Q: The target is a glyoxalase/bleomycin resistance protein/dioxygenase from the Terrabacteria group.

Target sequence: MTDSPAPGLHLQPMVHVQQMEPAVAFYEALGATVLHGSRDGDFVMLRIGDSQLGLLAHPPNPEQNEGTVELNFDTADDLAAVQTRLAAAGVTIVAPANDTGFGQQLQVATPDGLLVKINRLEPDRYR

Starting binder: EEEEELDEEELTPEELRHLGRNYRALKARGDRAALRRFVRRVRRFYRRLLRSIDGEPTEEERRLLKTYHYFFFFHMPR

Here is the predicted structure of the unmutated complex.
């Protein structure tokens, strides 16, 4: 994908792994390719088909309600607008869209209480 | 100050590859001053990179931007 992803939310799960190199090798055997990161680094973004999967070489943080596998979505959309639409649809907002100066994150919960993170990773600024 | 000047050490390729690991090690050690210095240093170099981009980022600049963005979003607490 170019620097401007298509509109909408794009599934981008994050998986916590103990060691990056064996994990990358596993997903490459499934047909993934490395989009970003070093094979011995803290973070690798993989592509599998049309989807992305991120690997994090550290344990999940229970203070952030993280599991080993975390549902994330990537988007170029403005998250304040996304939040307004989701709230109007009855979606539980766990943490409202927050502009960190580096991008935005919105956290919502499924009806079963599963945390879902929605990220806008690139700031508008350098555009 | 002078604190910004004290934070002028360039990030090494090893440091860039392991931003999350370094952050977590400092946090686990409980050395809050070292953690704040590390975060300021990372933020300063990120802003420097942003200011240096004229027009469309190069492939290397995109790679660096993603390294920083993933650190801020997935390794550092909000």
């Amino acid at each position: 994908m170019t620097d401007s992803p298509a509109p909408g939310l794009h599934l981008q799960p994050m998986v916590h792994v103990q060691q990056m190199e064996p994990a990358v090798a596993f997903y490459e055997a499934l047909g993934a390719t490395v989009l970003h990161g070093s094979r011995d680094g803290d973070f690798v973004m993989l592509r599998i088909g049309d989807s992305q999967l991120g690997l994090l070489a550290h344990p999940p943080n229970p203070e952030q309600n993280e599991g080993t596998v975390e549902l994330n979505f990537d988007t170029a959309d403005d998250l304040a607008a996304v939040q307004t639409r989701l709230a109007a649809a009855g979606v539980t907002i766990v943490a409202p869209a927050n502009d960190t100066g580096f991008g935005q994150q919105l956290q919502v919960a499924t009806p079963d209480g599963l945390l879902v993170k929605i990220n806008r990773l690139e700031p508008d600024r350098y555009r | 100050e002078e604190e910004e000047e004290l934070d002028e050490e360039e990030l090494t390729p090893e440091e860039l590859r392991h931003l999350g690991r370094n952050y977590r090690a400092l946090k686990a050690r409980g050395d809050r001053a070292a953690l704040r210095r590390f975060v300021r240093r990372v933020r300063r170099f990120y802003r420097r990179l942003l200011r240096s981009i004229d027009g469309e980022p190069t492939e290397e600049e995109r790679r660096l931007l993603k390294t920083y963005h993933y650190f801020f979003f997935f390794h550092m607490p909000r």

A: All structures and outcomes here are computed predictions, with no experimental test behind them.

Q: Is the R62Q, R63K variant predicted to be a stronger binder than the starting design?

A: No, about equivalent. In the binder's third helix, position 62 makes no lasting contact either way, and 63 only brushes target H36. The start remains the template, the design that receives the next swaps.

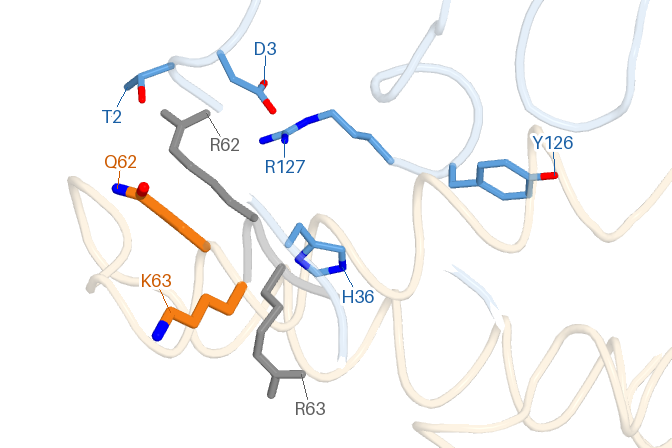
R62Q and R63K with target H36, Y126 and R127; old side chains are gray, new ones orange and target residues blue. Throughout, dashed lines are the polar contacts of just the one model drawn; the discussion ignores those that don't recur across predictions.

Q: Summarise the predicted binding consequence of R24L with T67N.

A: Reduced binding. R24, in the first helix, lay against target H58, while T67, in the third, grazed target H36. The variant has no reliable placement, so new contacts cannot explain the loss.

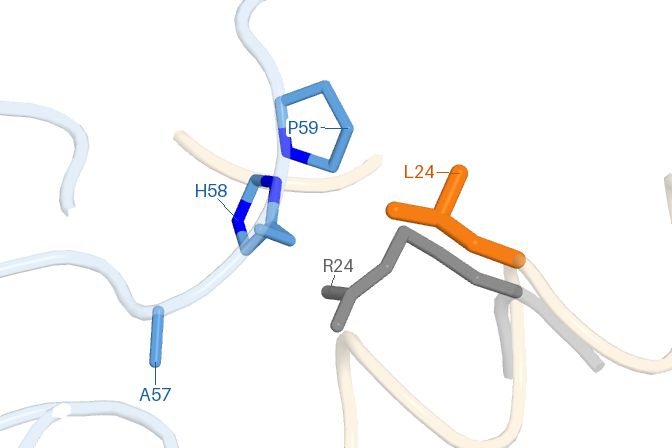
R24L with target A57, H58 and P59.

Q: Is H18N with Y70A predicted to bind more strongly?

A: Yes, it appears to, and it becomes the template. Third-helix Y70 covered target H36, F43, M45 and L121; alanine meets only F43. N18 barely reaches target D42, but nearby binder R24 gains a hydrogen bond to target P59's backbone. Less bulk may let the binder settle better, though neither swap is isolated.

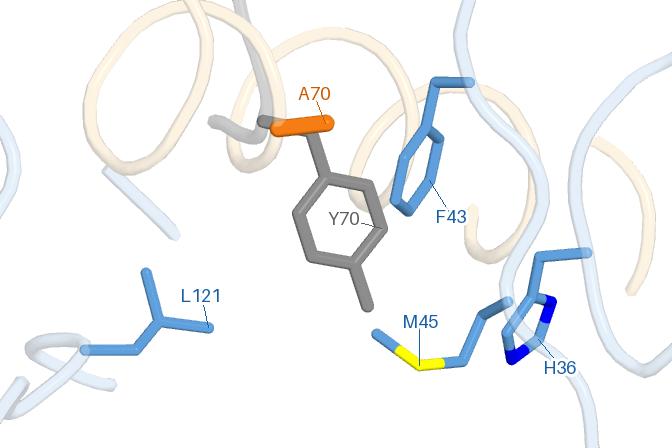
Y70A with target H36, F43, M45 and L121.

Q: Is N18E with L65V a stronger binder in the model?

A: No, weaker. Position 18 still skims target D42, and third-helix 65 still rests on target Y126. Glutamate near an aspartate may be unfavorable, but the contacts explain little.

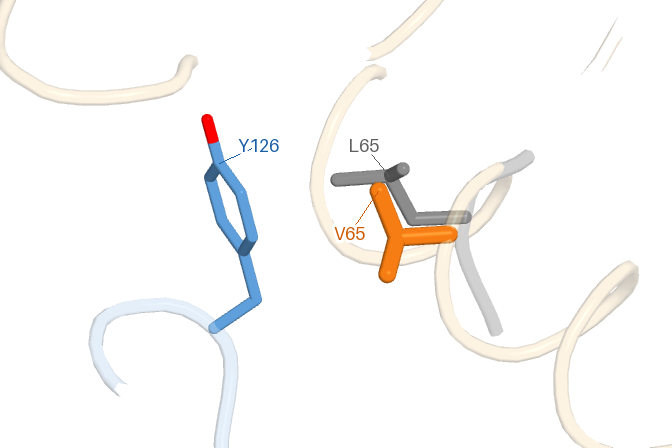
L65V with target Y126.

Q: What is the expected effect on binding of R63E with F74Y?

A: Enhanced binding, so both enter the template. Where R63 had no stable partner, glutamate hydrogen-bonds to target H36. At binder 74, also in the third helix, tyrosine keeps the ring's packing against target M14, F43, L56 and N72, and adds a hydrogen bond to target D74. Either could contribute.

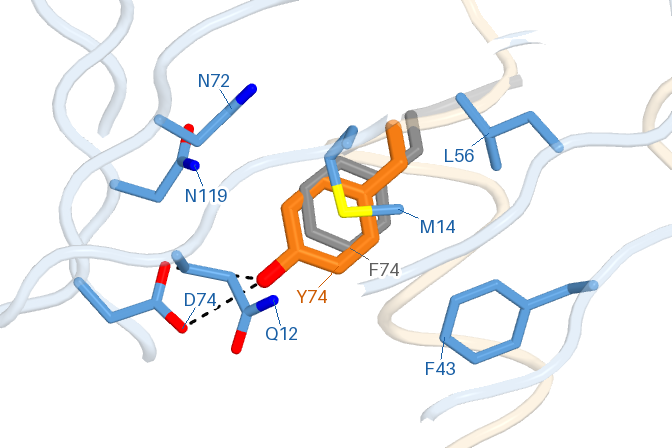
F74Y with target M14, F43, L56, N72 and D74.

Q: Is T67F with Y74W predicted to bind more strongly?

A: No, it appears far weaker. F67 spreads across target H36, G37, F43, V44 and M45, where threonine hardly touched. W74 keeps target M14 and L56 but loses F43, N72 and the D74 bond. The binder shifts, suggesting too much added bulk.

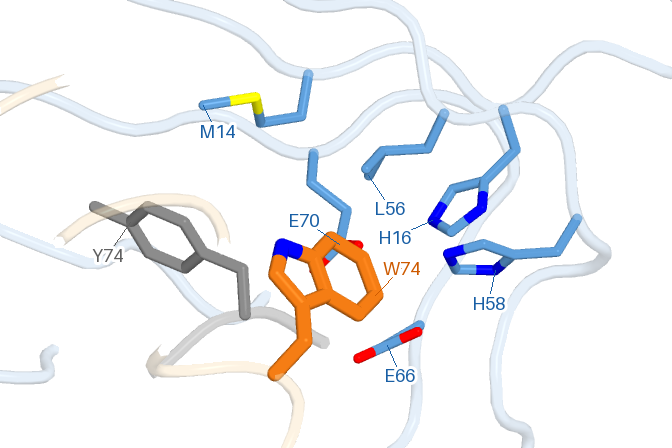
Y74W with target M14, L56, E66 and E70, the old binder laid onto the new pose.

Q: Is Y46A with R47Y a stronger predicted binder than the template?

A: Yes, stronger, and both second-helix swaps are kept. A46 still touches target F102. R47 sat near the like-charged target R125, whereas tyrosine packs against target F102 and Y126. Trading repulsion for aromatic packing plausibly helps. Binder R43 also gains a hydrogen bond to target G101's backbone.

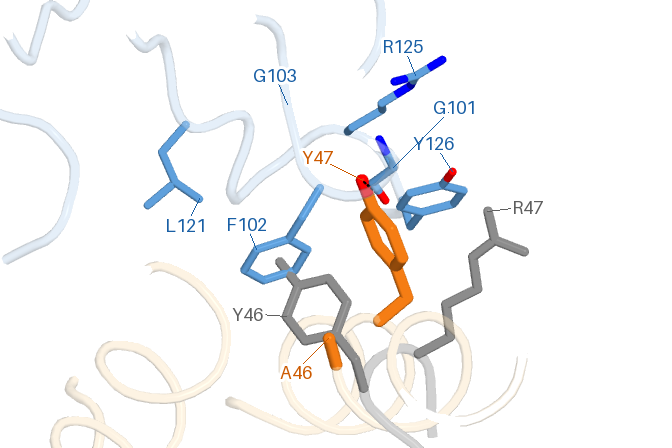
R47Y and Y46A with target F102, R125 and Y126.

Q: Summarise the modelled consequence of K27A with I53P.

A: Greatly reduced binding, with no dependable pose. First-helix K27 only grazed target N61, and loop residue I53 only grazed target R127. Such faint contacts don't explain it; proline may distort the loop.

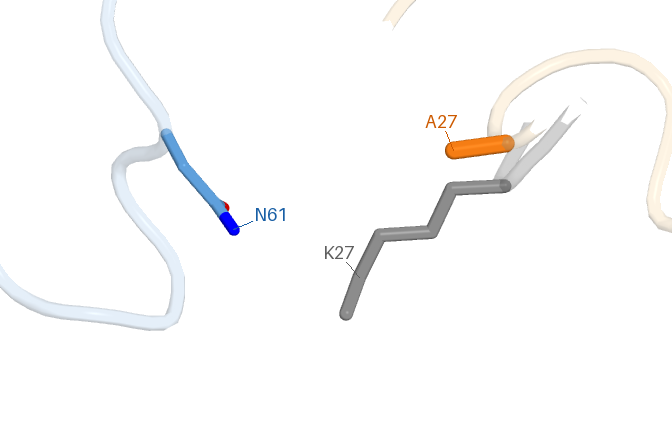
K27A with target N61, the variant laid onto the earlier pose.

Q: Is R24P with F73L predicted to bind more strongly?

A: No, it appears much weaker. P24 gives up arginine's contacts with target H58, P59 and E66 for G41 and D42. Third-helix F73 nestled among target T100, F102 to Q105 and N119 to L121; leucine keeps only N119. The binder shifts, losing first-helix bonds to target D40 and D42, perhaps because proline disrupts that helix.

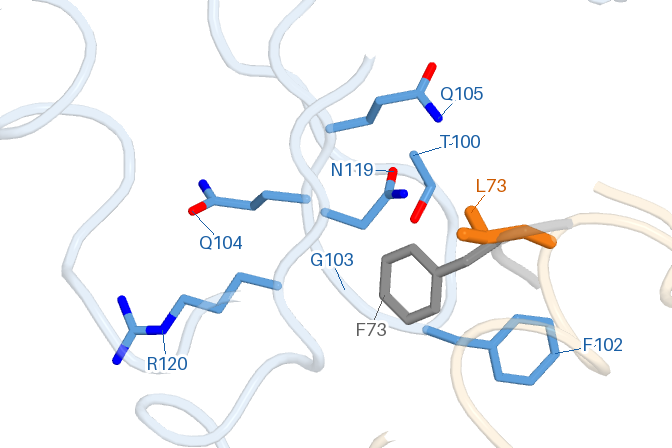
F73L with target T100, F102, Q104 and N119.

Q: Is R51N with R78D a stronger binder by prediction?

A: No, equivalent, and the template stays. Second-helix 51 lets go of target Y126. Terminal 78 loses target A95 and Q107 but keeps its backbone bond to Q64. Those side-chain contacts seem dispensable.

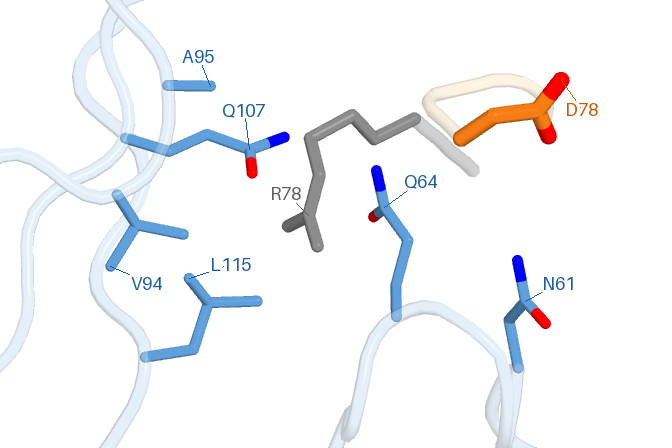
R78D with target Q64, A95 and Q107.

Q: What binding change is expected from L65I with T67L?

A: Enhanced binding, making this the template. L65 was only brushing target F102, while isoleucine sits on target Y126. Position 67 trades a hydrogen bond with target H36 for packing on F43. Nonpolar contact with these rings may outweigh that loss and the loss of binder Y74's bond to target D74.

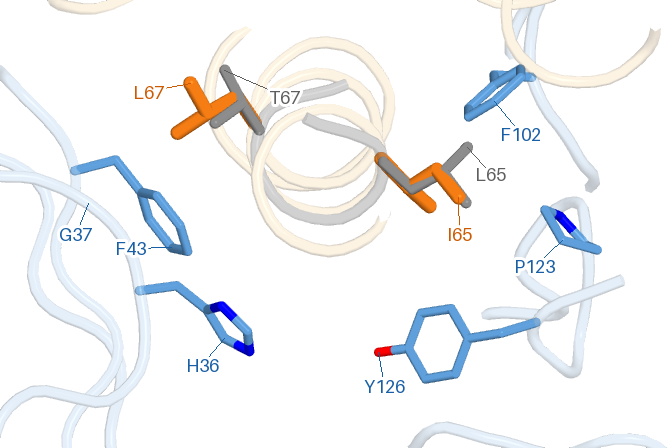
L65I and T67L with target H36, F43 and Y126.

Q: Is F72Y with Y74H predicted to bind more strongly?

A: No, it appears far weaker, and no pose is trustworthy. Third-helix F72 lay on target T100, G101 and F102, and binder Y74 on target M14, F43, L56 and N72. Both swaps add polarity, which may suit these largely nonpolar surfaces poorly.

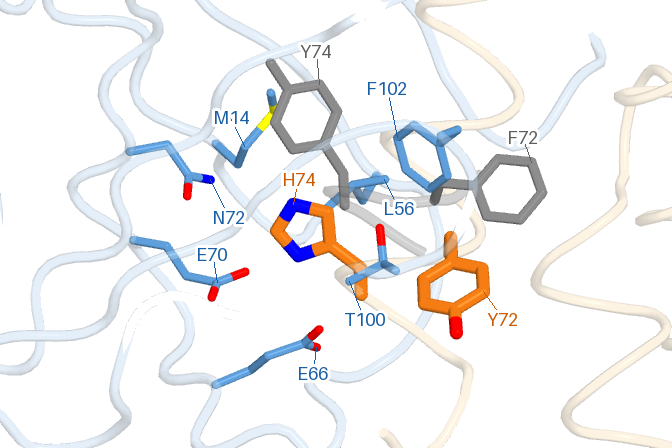
Y74H and F72Y with target M14, L56, N72, T100 and F102.

Q: Is Y47R with H75G a stronger binder in the model?

A: No, much weaker. R47 loses tyrosine's packing on target F102 and E122. Third-helix H75 hydrogen-bonded to target D42 and H58 and touched F43; glycine scarcely reaches H58. Two anchors go together, so their shares are unclear.

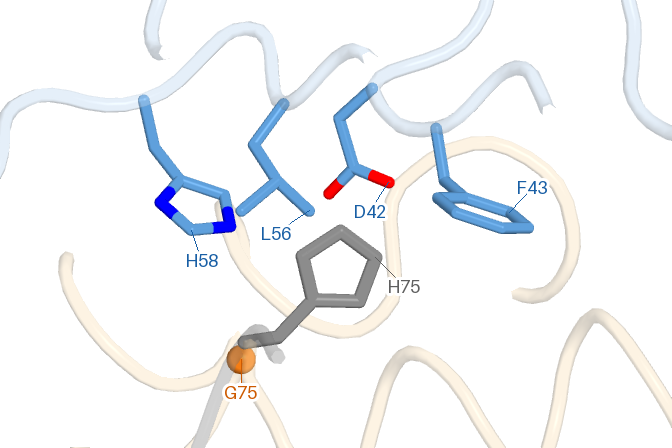
H75G with target D42, F43 and H58.

Q: Summarise the predicted consequence of P57K with E63T.

A: Sharply reduced binding. Loop residue P57 rested on target Y126, and lysine finds no partner. Binder T63 still touches target H36, but its hydrogen bonding moves from H36 and G37 to Q52. The pose shifts, breaking first-helix bonds to target D40 and D42. Loop rigidity and glutamate's reach may both matter.

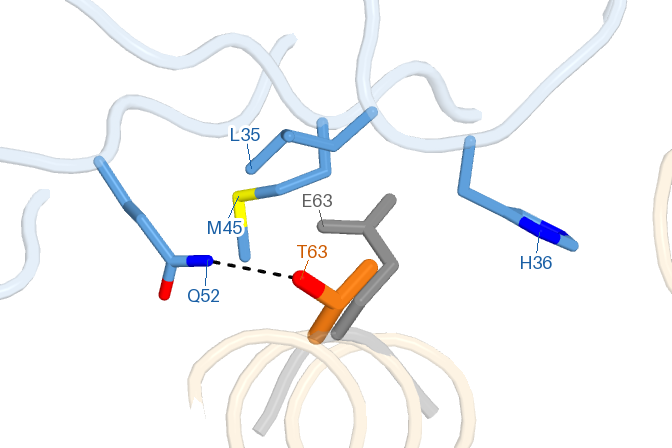
E63T with target H36, M45 and Q52, the old binder laid onto the new pose.

Q: Is Y47R with F72Y predicted to bind more strongly?

A: No, it appears weaker. R47 barely meets target F102, and binder Y72 keeps F102 but loses T100 and G101. As with the previous Y47R variant, binder R43 releases target G101, hinting that Y47 supports this patch.

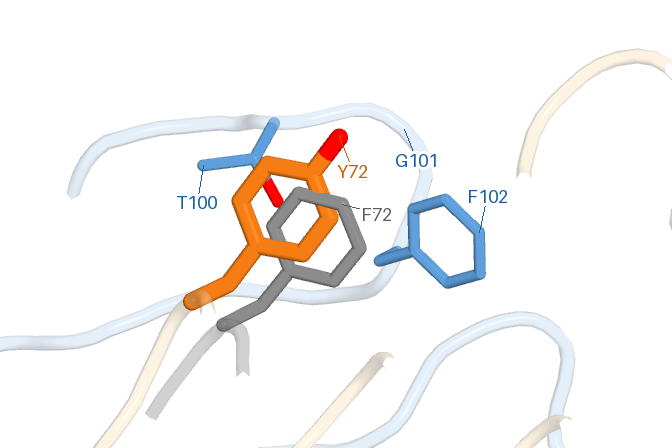
F72Y with target T100, G101 and F102.

Q: Is H69E with F73L a stronger predicted binder?

A: No, equivalent, so neither is kept. Third-helix E69 still packs on target F102 and L121, exchanging a bond to E122's backbone for a salt bridge with R125. L73 covers less than phenylalanine, holding target G103, Q105 and N119. The salt bridge may compensate, or leucine may suffice, which would implicate R24P in the earlier F73L loss.

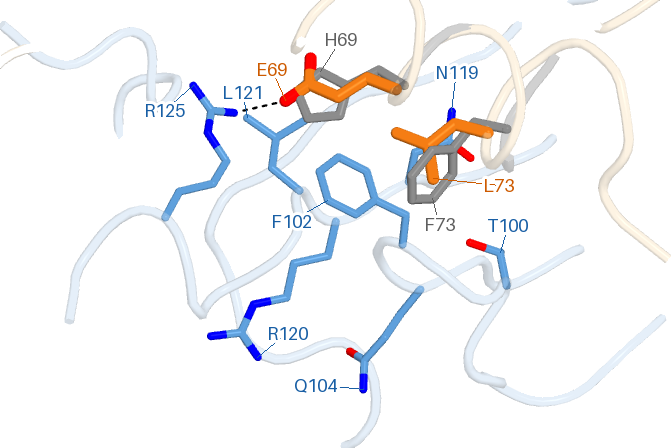
F73L and H69E with target F102, N119, L121 and R125.

Q: What is the modelled effect of A46G with F73Y?

A: Reduced binding. G46 loses target F102, and glycine may loosen the second helix. Y73 hydrogen-bonds to the backbone of target Q104 and R120 but stops packing on T100, F102 and G103. The new bonds apparently don't repay the combined losses.

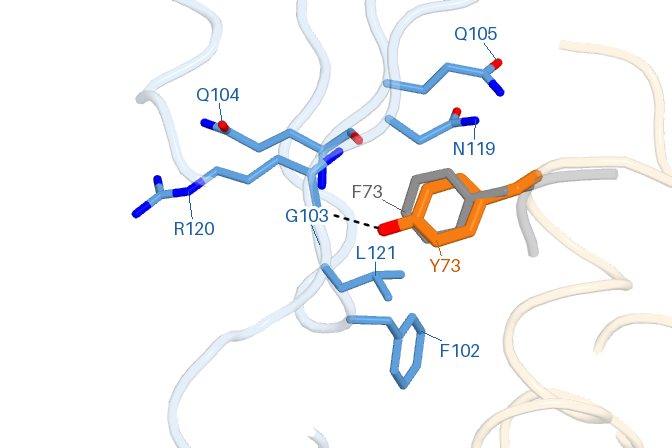
F73Y with target F102, Q104, R120 and L121.

Q: Is L50H with F72N predicted to bind more strongly?

A: No, it appears far weaker. Second-helix L50 packed on target F102, E122 and P123, and binder F72 on target T100 to F102. The binder docks differently, with H50 near target H16 to Q18 and A57 to P60, and binder N72 grazing target H58. The original pose probably needs nonpolar cover around F102.

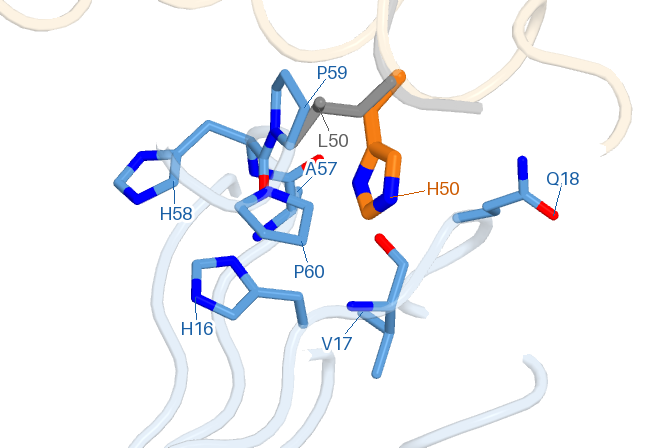
L50H with target H16, V17, Q18 and H58, the old binder laid onto the new pose.

Q: Is G55D with A70G a stronger binder by prediction?

A: No, much weaker. Loop position 55 grazes target R125 instead of R127, and binder G70 loses most of alanine's contact with target F43. Binder L19 and R21 lose bonds to target D42 and A57. The loop may need glycine's flexibility, or the helix alanine's stability.

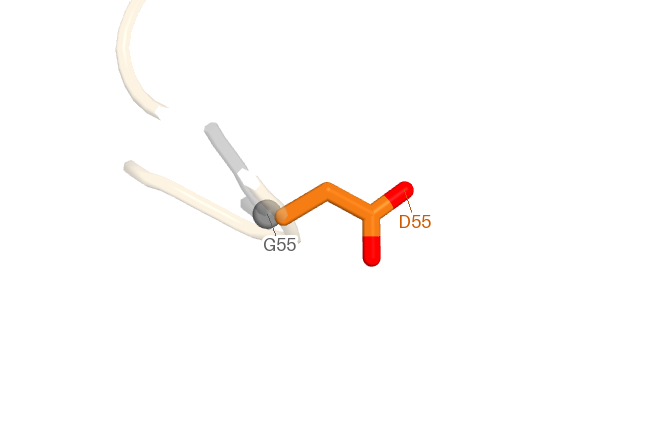
G55D, with no target residue close enough to be drawn.

Q: Which design comes out best overall?

A: The L65I, T67L template, predicted to bind far better than the start. It also carries H18N, Y46A, R47Y, R63E, Y70A and F74Y.

Final binder: EEEEELDEEELTPEELRNLGRNYRALKARGDRAALRRFVRRVRRFAYRLLRSIDGEPTEEERELIKLYHAFFFYHMPR

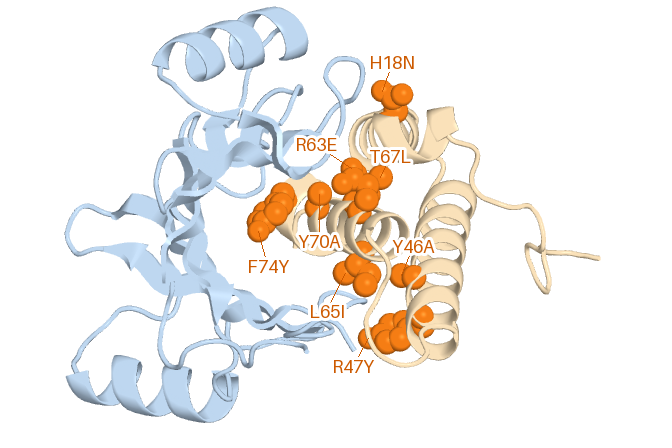
The final complex, target pale blue and binder pale orange, with side chains that differ from the start as orange spheres.

Q: What does this target want from a binder?

A: The predictions favor two mostly nonpolar patches, though the paired swaps leave individual roles uncertain. Around target F102, they favor small A46, aromatic Y47 and F72, and nonpolar L50, with phenylalanine or possibly leucine at 73. Binder P57 and I65 cover target Y126. Around target F43, they favor medium-sized L67, small A70, and Y74 reaching toward target M14 and L56.

Polar anchors complete the modelled interface: binder E63 at target H36, binder H75 between target D42 and H58, and the first helix, with R17 at target D40, backbone bonds to D42, and R24 at H58 and P59.

The predictions disfavor variants with extra bulk at 67 and 74 together, arginine at 47, polar replacements at 50 and 72, glycine at 46, 70 or 75, and proline at 24 or 53.